# Designing a minibinder for a putative pterin-4-alpha-carbinolamine dehydratase from Flavobacteriaceae

Target sequence: MTKLDHAQIENLLQELDGWTYANGSIQKSFIFKDFKEAFSIMTRIAFEAEQQNHHPNWENVYNQLTIKLNTHDVGGITQNDFDLATAIEDITSKG

Starting binder: GSDELSAENFETIKDALEAFVETYAEFFPDDDEFVERLEDLLDRMDNNESVSWSDLEEFFSEAGGSDMFRFLFRAFYRAFNS

This is the structural model for those sequences.
Amino acid sequence: MTKLDHAQIENLLQELDGWTYANGSIQKSFIFKDFKEAFSIMTRIAFEAEQQNHHPNWENVYNQLTIKLNTHDVGGITQNDFDLATAIEDITSKG
Amino acid sequence: GSDELSAENFETIKDALEAFVETYAEFFPDDDEFVERLEDLLDRMDNNESVSWSDLEEFFSEAGGSDMFRFLFRAFYRAFNS
Repeated sequence: MTKLDHAQIENLLQELDGWTYANGSIQKSFIFKDFKEAFSIMTRIAFEAEQQNHHPNWENVYNQLTIKLNTHDVGGITQNDFDLATAIEDITSKG
Repeated sequence: GSDELSAENFETIKDALEAFVETYAEFFPDDDEFVERLEDLLDRMDNNESVSWSDLEEFFSEAGGSDMFRFLFRAFYRAFNS
């Protein structure tokens, strides 16, 4: 598993809408209609994370969800972070 | 307070659990035992039997065995007890 350099991160971020790189993580905040929608989306993200064996750092307050991704074992960002971010975008765009 | 699910929220909680089990079965098709236990819980709710937040916490903590499912339970609990 290879730590990505800054240029690689910036290139991959161009393929994602609303994700930013800061403080060693890529992150995005989501606002949903209500808690029911947020919980449904979080449930699908949780199962996807278990399937990929890669887990987000996240916070939820009612209809708001903030997701931060990094690869702790390498102290940076890897393709695994972008793979999960892509899956999250697929989940949230269909919801 | 109470550890029992409120009658007011009972149907909403049941609907959310039905959606959860459908999603769980999609991602973990080989875990028939967990799905069967959750379906048994849903049957209890359909028969207006007492179901507790402790019962629900157990099912979420058994799902995959990770902190992520415990986080989901806390979000779920807060939605109905805040």

All structures and binding effects here are model predictions, so experiments might show something different.

## Phe76Met

Predicted affinity rises sharply with Phe76Met. In the binder's fourth helix, Phe76 touches only the target's Phe39, whereas methionine reaches both Phe35 and Phe39. The binder's Ala16 also meets Phe39 now, and its Phe80 meets Phe35. A flexible hydrophobic chain probably fits against these rings more easily than another rigid ring does. This design replaces the starting binder as the reference, the best design so far, on which the next mutation is made.

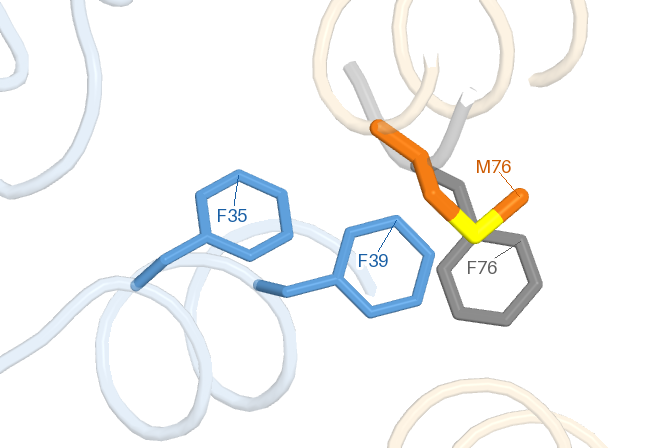
Phe76Met beside the target's Phe35 and Phe39, with the old side chain in gray, the new one in orange and target residues in blue. Dashes in these pictures mark polar contacts in a single prediction; the description keeps to bonds found in a majority of the models.

## Arg78Ile

Arg78Ile is predicted to be harmful. Arginine, also on the fourth helix, hydrogen-bonds to the backbone of the target's Asn60, in a strand. Isoleucine has no side-chain donor and finds no lasting contact in its place, which likely explains the loss. Arg78 stays.

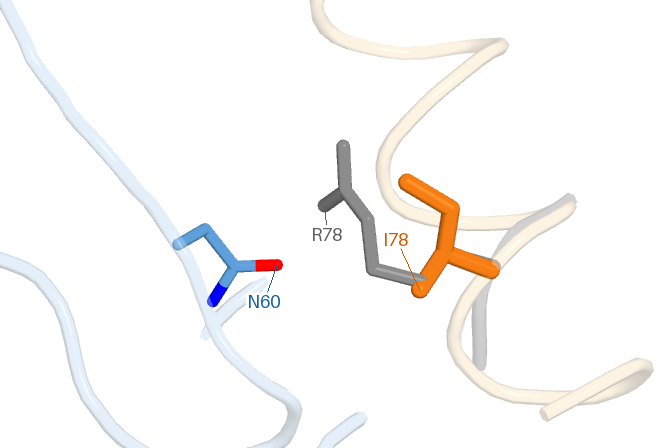
Arg78Ile and the target's Asn60.

## Phe27Trp

The Phe27Trp design ranks lower than the reference. On the binder's first helix, Phe27 lies against the target's Phe47, Glu48 and Gln51. Tryptophan keeps Phe47 and Gln51 but loses Glu48, and the binder's Phe71 leaves the target's Glu59 and Asn60. Despite small gains elsewhere, the larger ring seems to seat the binder less well, and it is dropped.

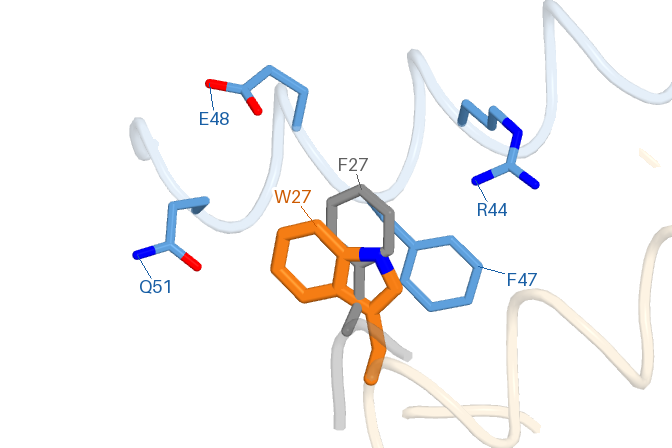
Phe27Trp with the target's Arg44, Phe47, Glu48 and Gln51.

## Thr23Ile

Thr23Ile is computed to be favorable. This first-helix position faces the target's Thr43, Arg44 and Phe47, and isoleucine keeps them all while adding Ser40. The binder's Phe20 also reaches the target's Phe39, and its Asp15 touches Lys36. Isoleucine is branched like threonine but larger and wholly nonpolar, which plausibly suits the ring and side-chain carbons around it. The reference now carries Met76 and Ile23.

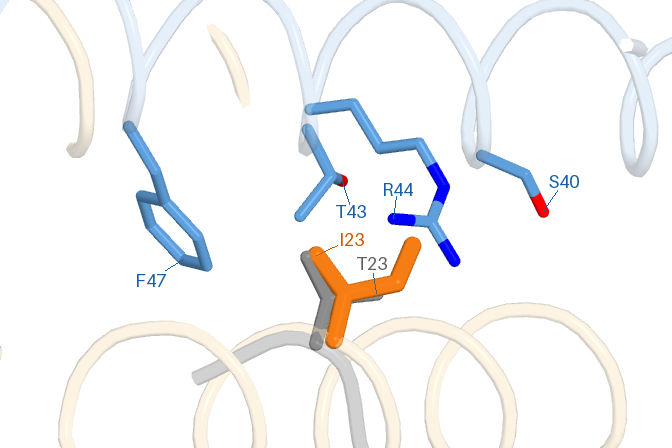
Thr23Ile among the target's Ser40, Thr43, Arg44 and Phe47.

## Ile23Tyr

With Ile23Tyr, predicted affinity falls steeply. Tyrosine retains the target's Arg44 and Phe47 but gives up Ser40 and Thr43. Nearby, the binder's Phe20 loses Phe39 and Thr43, and its Glu26 loses a salt bridge to Arg44. The site appears to have room for isoleucine but not for a long aromatic group, so Ile23 remains.

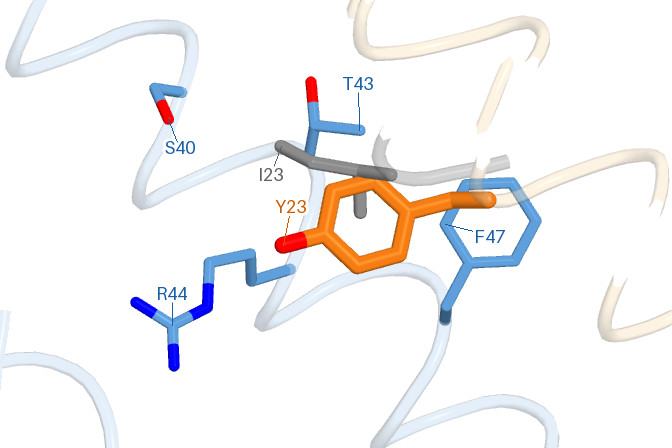
Ile23Tyr with the target's Ser40, Thr43, Arg44 and Phe47.

## Ala79Met

Ala79Met is predicted to be very harmful. Near the end of the fourth helix, either residue touches the target's Phe35 and Tyr62, so the extra length brings no new partner. Meanwhile the binder's Phe20, Phe71 and Met76 lose the target's Phe39, Met42 and Phe35, respectively. Methionine may act as a wedge where alanine lets the surfaces close. Alanine is kept.

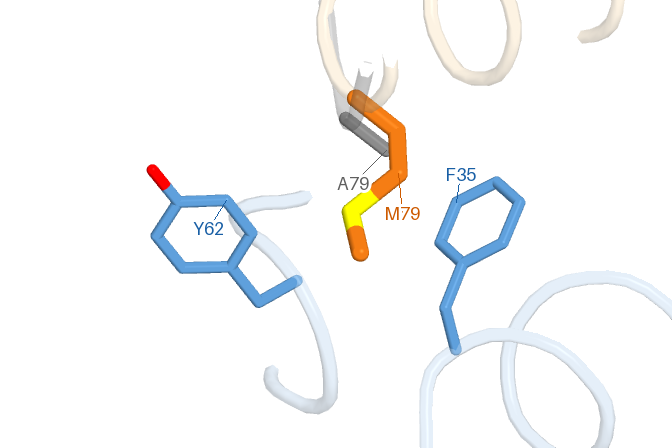
Ala79Met beside the target's Phe35 and Tyr62.

## Phe27Tyr

Phe27Tyr is predicted to be harmless but no real help. Tyrosine rests on the target's Phe47 and Gln51, as phenylalanine does in this reference, although the binder's Met76 slips off Phe35. The shared ring seems to do the work, with no hydrogen bond from the added hydroxyl. The reference is unchanged.

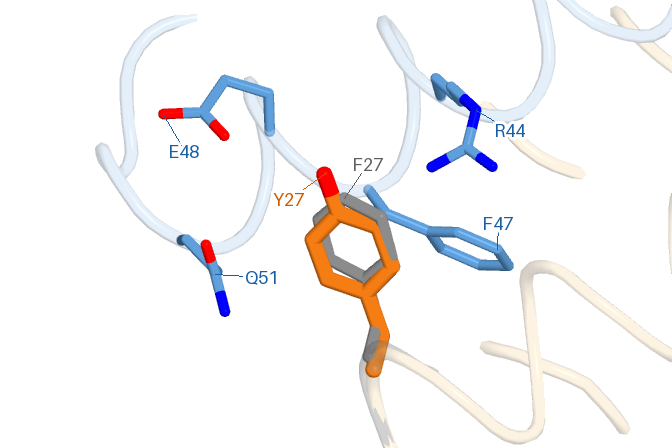
Phe27Tyr near the target's Arg44, Phe47, Glu48 and Gln51.

## Phe60Tyr

Phe60Tyr is computed to be strongly unfavorable. Either ring, projecting from the binder's third helix, contacts the target's Phe39. Other contacts shift both ways: the binder's Asp15 gains a salt bridge to Lys36, for example, while its Phe20 loses Phe39 and its Ile23 loses Ser40. These shifts do not clearly explain so large a drop, though placing a hydroxyl in nonpolar surroundings could be costly. Phe60 stays.

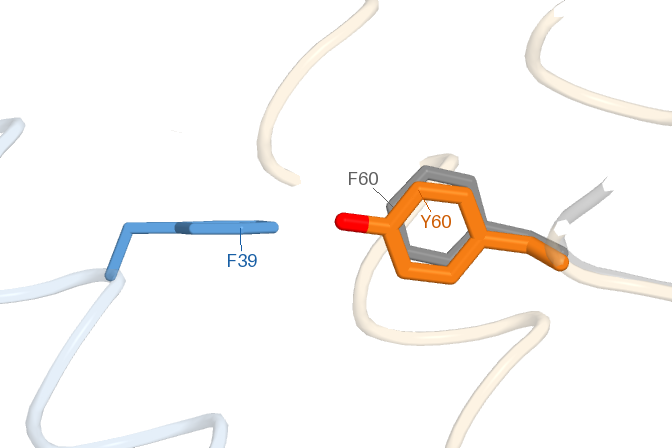
The binder's Phe60Tyr mutation and the target's Phe39.

## Glu26Gln

Predicted affinity falls with Glu26Gln. Glutamate on the first helix forms a salt bridge with the target's Arg44. Glutamine is nearly the same shape and still hydrogen-bonds to that arginine, but it is neutral, which suggests that the charge itself matters. The binder's Phe20 also loses the target's Phe39. Glutamate is retained.

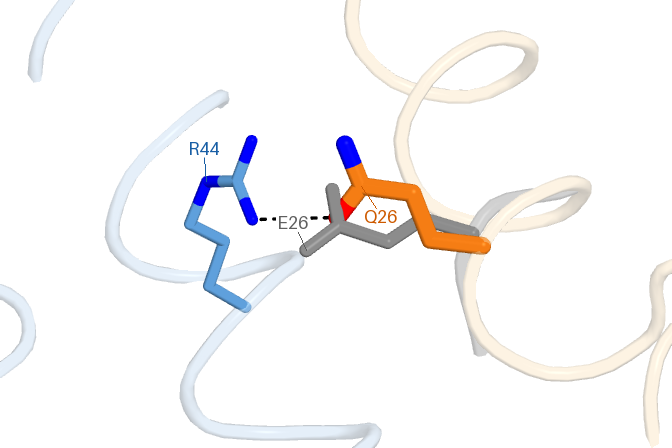
Glu26Gln facing the target's Arg44.

## Ala16Leu

The Ala16Leu design ranks higher. From the first helix, alanine reaches only the target's Phe39, while leucine spans Phe35, Lys36 and Phe39, probably filling spare room with hydrophobic surface. The binder's neighboring Asp15 now forms a salt bridge with Lys36. Farther along, its Phe27 regains Glu48 and makes a backbone hydrogen bond to Gln51, though its Ala79 loses Tyr62. Leu16 joins Ile23 and Met76 in the reference.

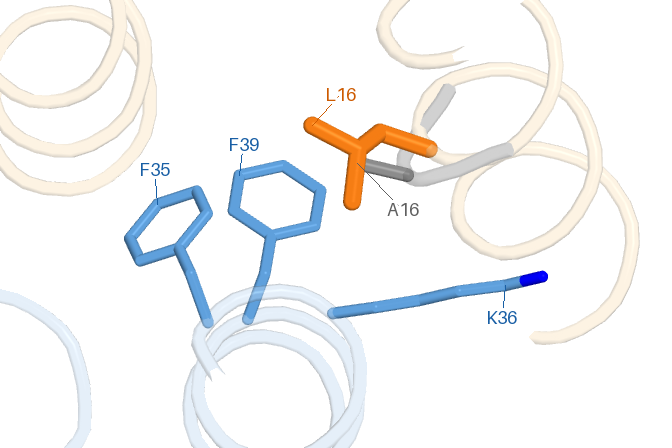
Ala16Leu with the target's Phe35, Lys36 and Phe39.

## Phe27Tyr with Leu16 in place

On the new reference, Phe27Tyr leaves predicted affinity about the same. Both rings lie against the target's Arg44, Phe47, Glu48 and Gln51, and both designs have the backbone hydrogen bond to Gln51. Unlike binder position 60, this site evidently tolerates a hydroxyl. With nothing gained, phenylalanine stays.

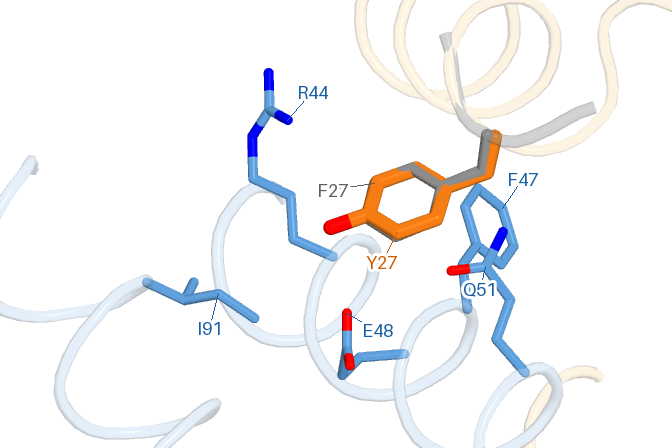
Phe27Tyr with the target's Arg44, Phe47, Glu48, Gln51 and Ile91.

## Ala75Asn

Ala75Asn ranks far below the reference. Alanine on the fourth helix sits against the target's Phe35. Asparagine loses that ring and touches the target's Asn60 instead, without a hydrogen bond. Trading a nonpolar contact for a larger, possibly unsatisfied amide is a likely source of the penalty. Ala75 is kept.

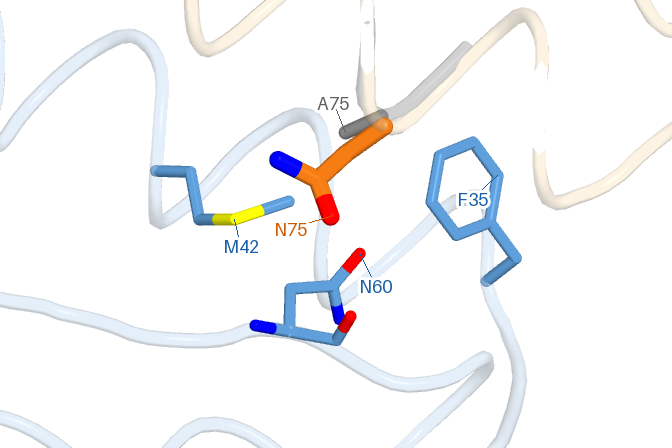
Ala75Asn near the target's Phe35, Met42 and Asn60.

## Phe27Met

Phe27Met is computed to be unfavorable. The backbone hydrogen bond to the target's Gln51 survives, but the side chain now packs only against Phe47, giving up Arg44, Glu48 and Gln51. The binder's Phe20 also loses Phe39. The substitution that helps at position 76 is thus set aside here, where a six-membered ring seems to cover the surface better than either a slim chain or tryptophan.

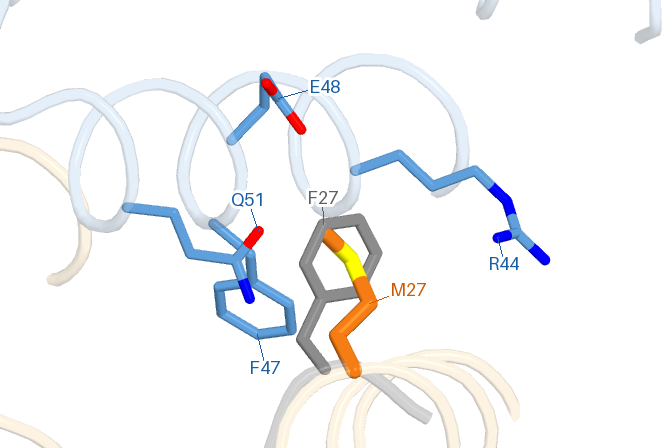
Phe27Met beside the target's Arg44, Phe47, Glu48 and Gln51.

## Leu72Val

Leu72Val lowers predicted affinity. Leucine extends from the fourth helix to the target's Phe39, Met42, Thr43 and Ala46, and the shorter valine reaches only Phe39 and Met42. The binder's Phe69 picks up Ala46, but its Asp15 loses the Lys36 salt bridge, and its Phe27 loses Glu48 and the hydrogen bond to Gln51. Valine probably underfills this central site, and Leu72 remains.

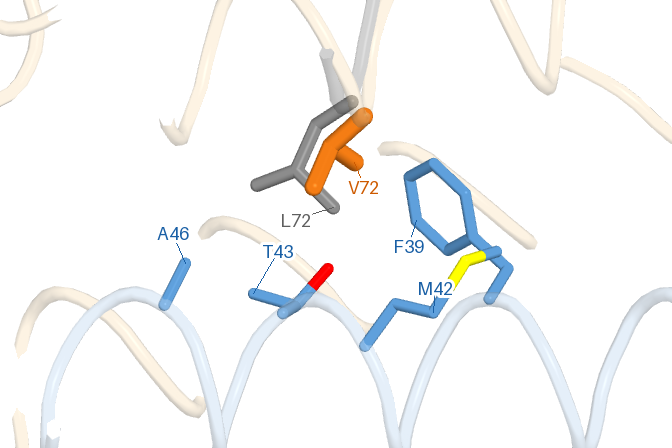
Leu72Val among the target's Phe39, Met42, Thr43 and Ala46.

## Leu72Thr

Leu72Thr is predicted to be severely harmful. Of leucine's partners on the target, threonine keeps only Met42, and the binder's Asp15 and Phe27 suffer the same losses as with valine. Because threonine and valine are similar in size, the greater damage points to a cost of polarity on top of short reach. The reference stands.

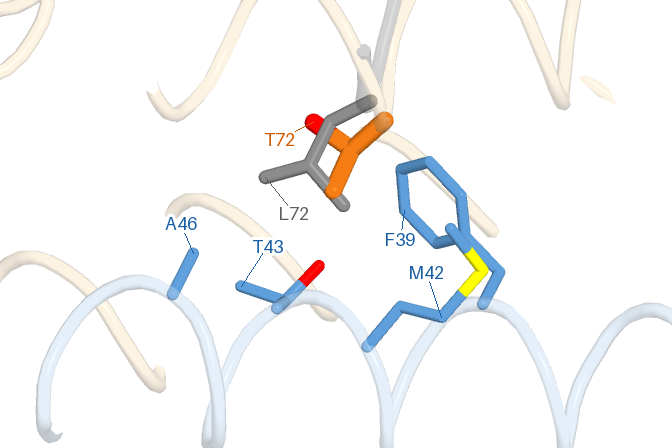
Leu72Thr with the target's Phe39, Met42, Thr43 and Ala46.

## Asp15Glu

Asp15Glu is computed to be roughly neutral. Either acid on the first helix forms a salt bridge with the target's Lys36, whose flexible side chain can presumably adjust to the difference in length. Asp15 is carried forward.

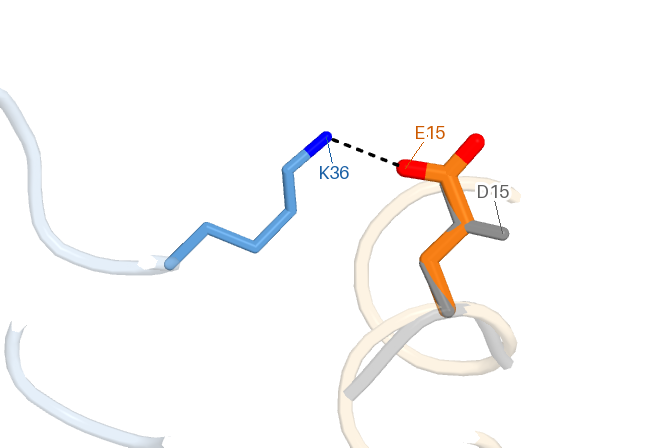
Asp15Glu facing the target's Lys36.

## Phe28Ile

The Phe28Ile design ranks much lower. Phe28 sits in the loop after the binder's first helix and rests on the target's Phe47. With isoleucine, the binder cannot be placed reliably on the target, so there are no new contacts to interpret. The ring may support both the loop and the packing around Phe47, and it is retained.

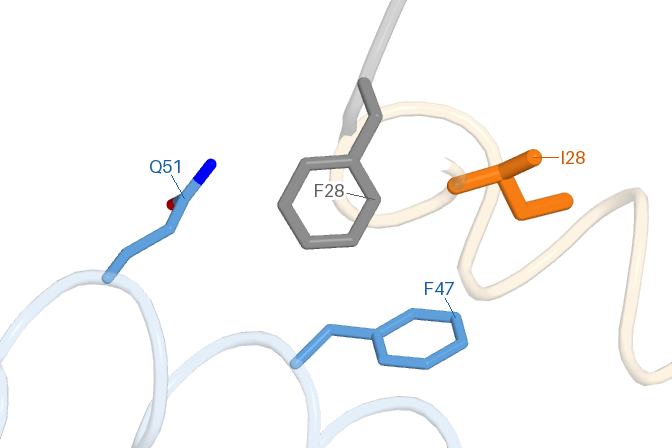
Phe28Ile, laid onto the earlier design's pose, with the target's Phe47 and Gln51.

## Glu26Tyr

Predicted affinity falls heavily with Glu26Tyr. The mutation removes the acid that pairs with the target's Arg44, and the modelled binding arrangement is too uncertain to say what tyrosine does instead. As with glutamine, lost charge is a plausible cause, perhaps compounded here by bulk. Glu26 stays.

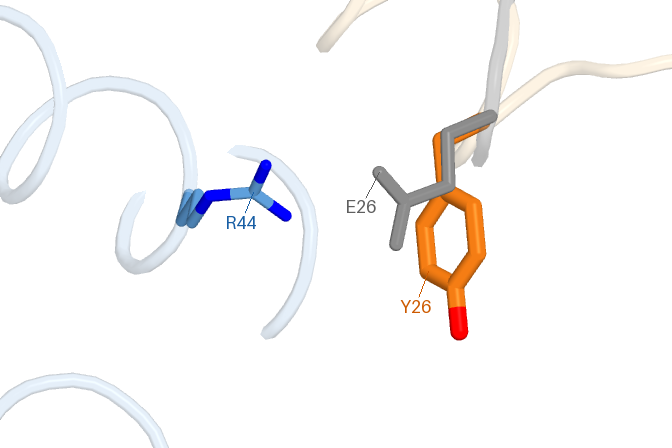
Glu26Tyr, laid onto the earlier design's pose, with the target's Arg44.

## Leu72Tyr

Leu72Tyr is computed to be highly unfavorable. Tyrosine holds on to the target's Phe39 but loses Met42, Thr43 and Ala46. The binder's Phe20, Ile23 and Phe27 also lose Phe39, Ser40 and Glu48, respectively, as though the ring pushes the surfaces apart. Leucine apparently fits better than either the smaller or the larger replacements, and it is kept.

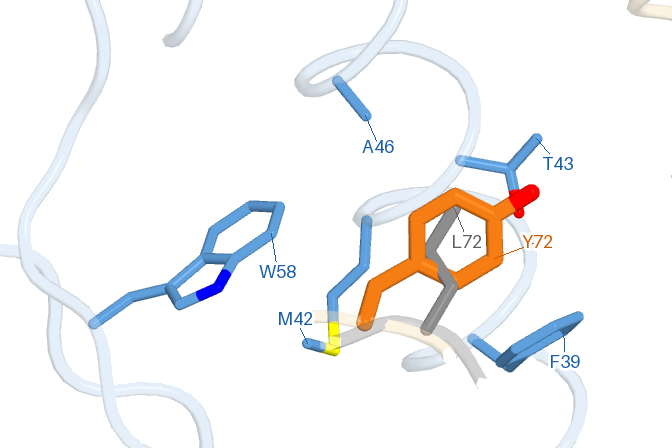
Leu72Tyr near the target's Phe39, Met42, Thr43, Ala46 and Trp58.

## The final design

The best design overall is Ala16Leu/Thr23Ile/Phe76Met. It ranks far higher than the starting binder, and its interface is predicted with confidence.

Final sequence: GSDELSAENFETIKDLLEAFVEIYAEFFPDDDEFVERLEDLLDRMDNNESVSWSDLEEFFSEAGGSDMFRFLFRAMYRAFNS

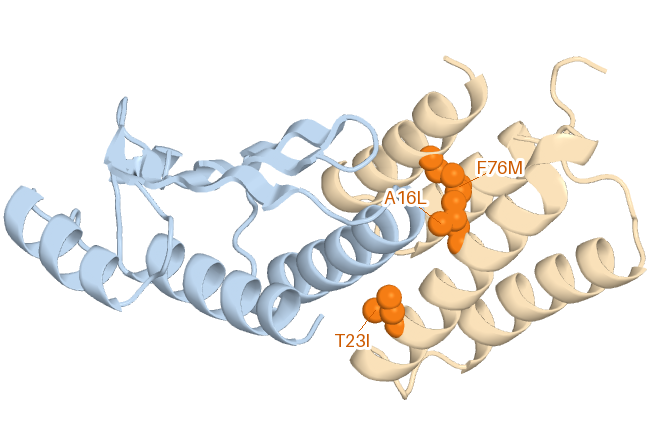
The final complex, with the target in pale blue, the binder in pale orange and the side chains changed by Ala16Leu/Thr23Ile/Phe76Met as orange spheres.

## What this target wants from a binder

The predictions favor well-fitted hydrophobic cover along the target helix bearing Phe35, Phe39, Thr43 and Phe47, supplied mainly by the binder's first and fourth helices. On the binder, that means leucine at 16 and 72, isoleucine at 23 and methionine at 76, with small alanines at 75 and 79 facing the target's Phe35. Phenylalanine is favored at binder positions 28 and 60, while 27 accepts phenylalanine or tyrosine. The binder's Phe20, Tyr24, Met68, Phe69 and Phe71 also carry the modelled interface, but their preferences are untested.

Around this core, the predictions favor binder residues with matching polar partners: glutamate at 26 for the target's Arg44, either acid at 15 for its Lys36, and arginine at 78 for the backbone of its Asn60. They argue against excess bulk at binder positions 23, 27, 72 and 79, smaller side chains at 27, 28 and 72, polar groups at 60, 72 and 75, and removing the charge at 26.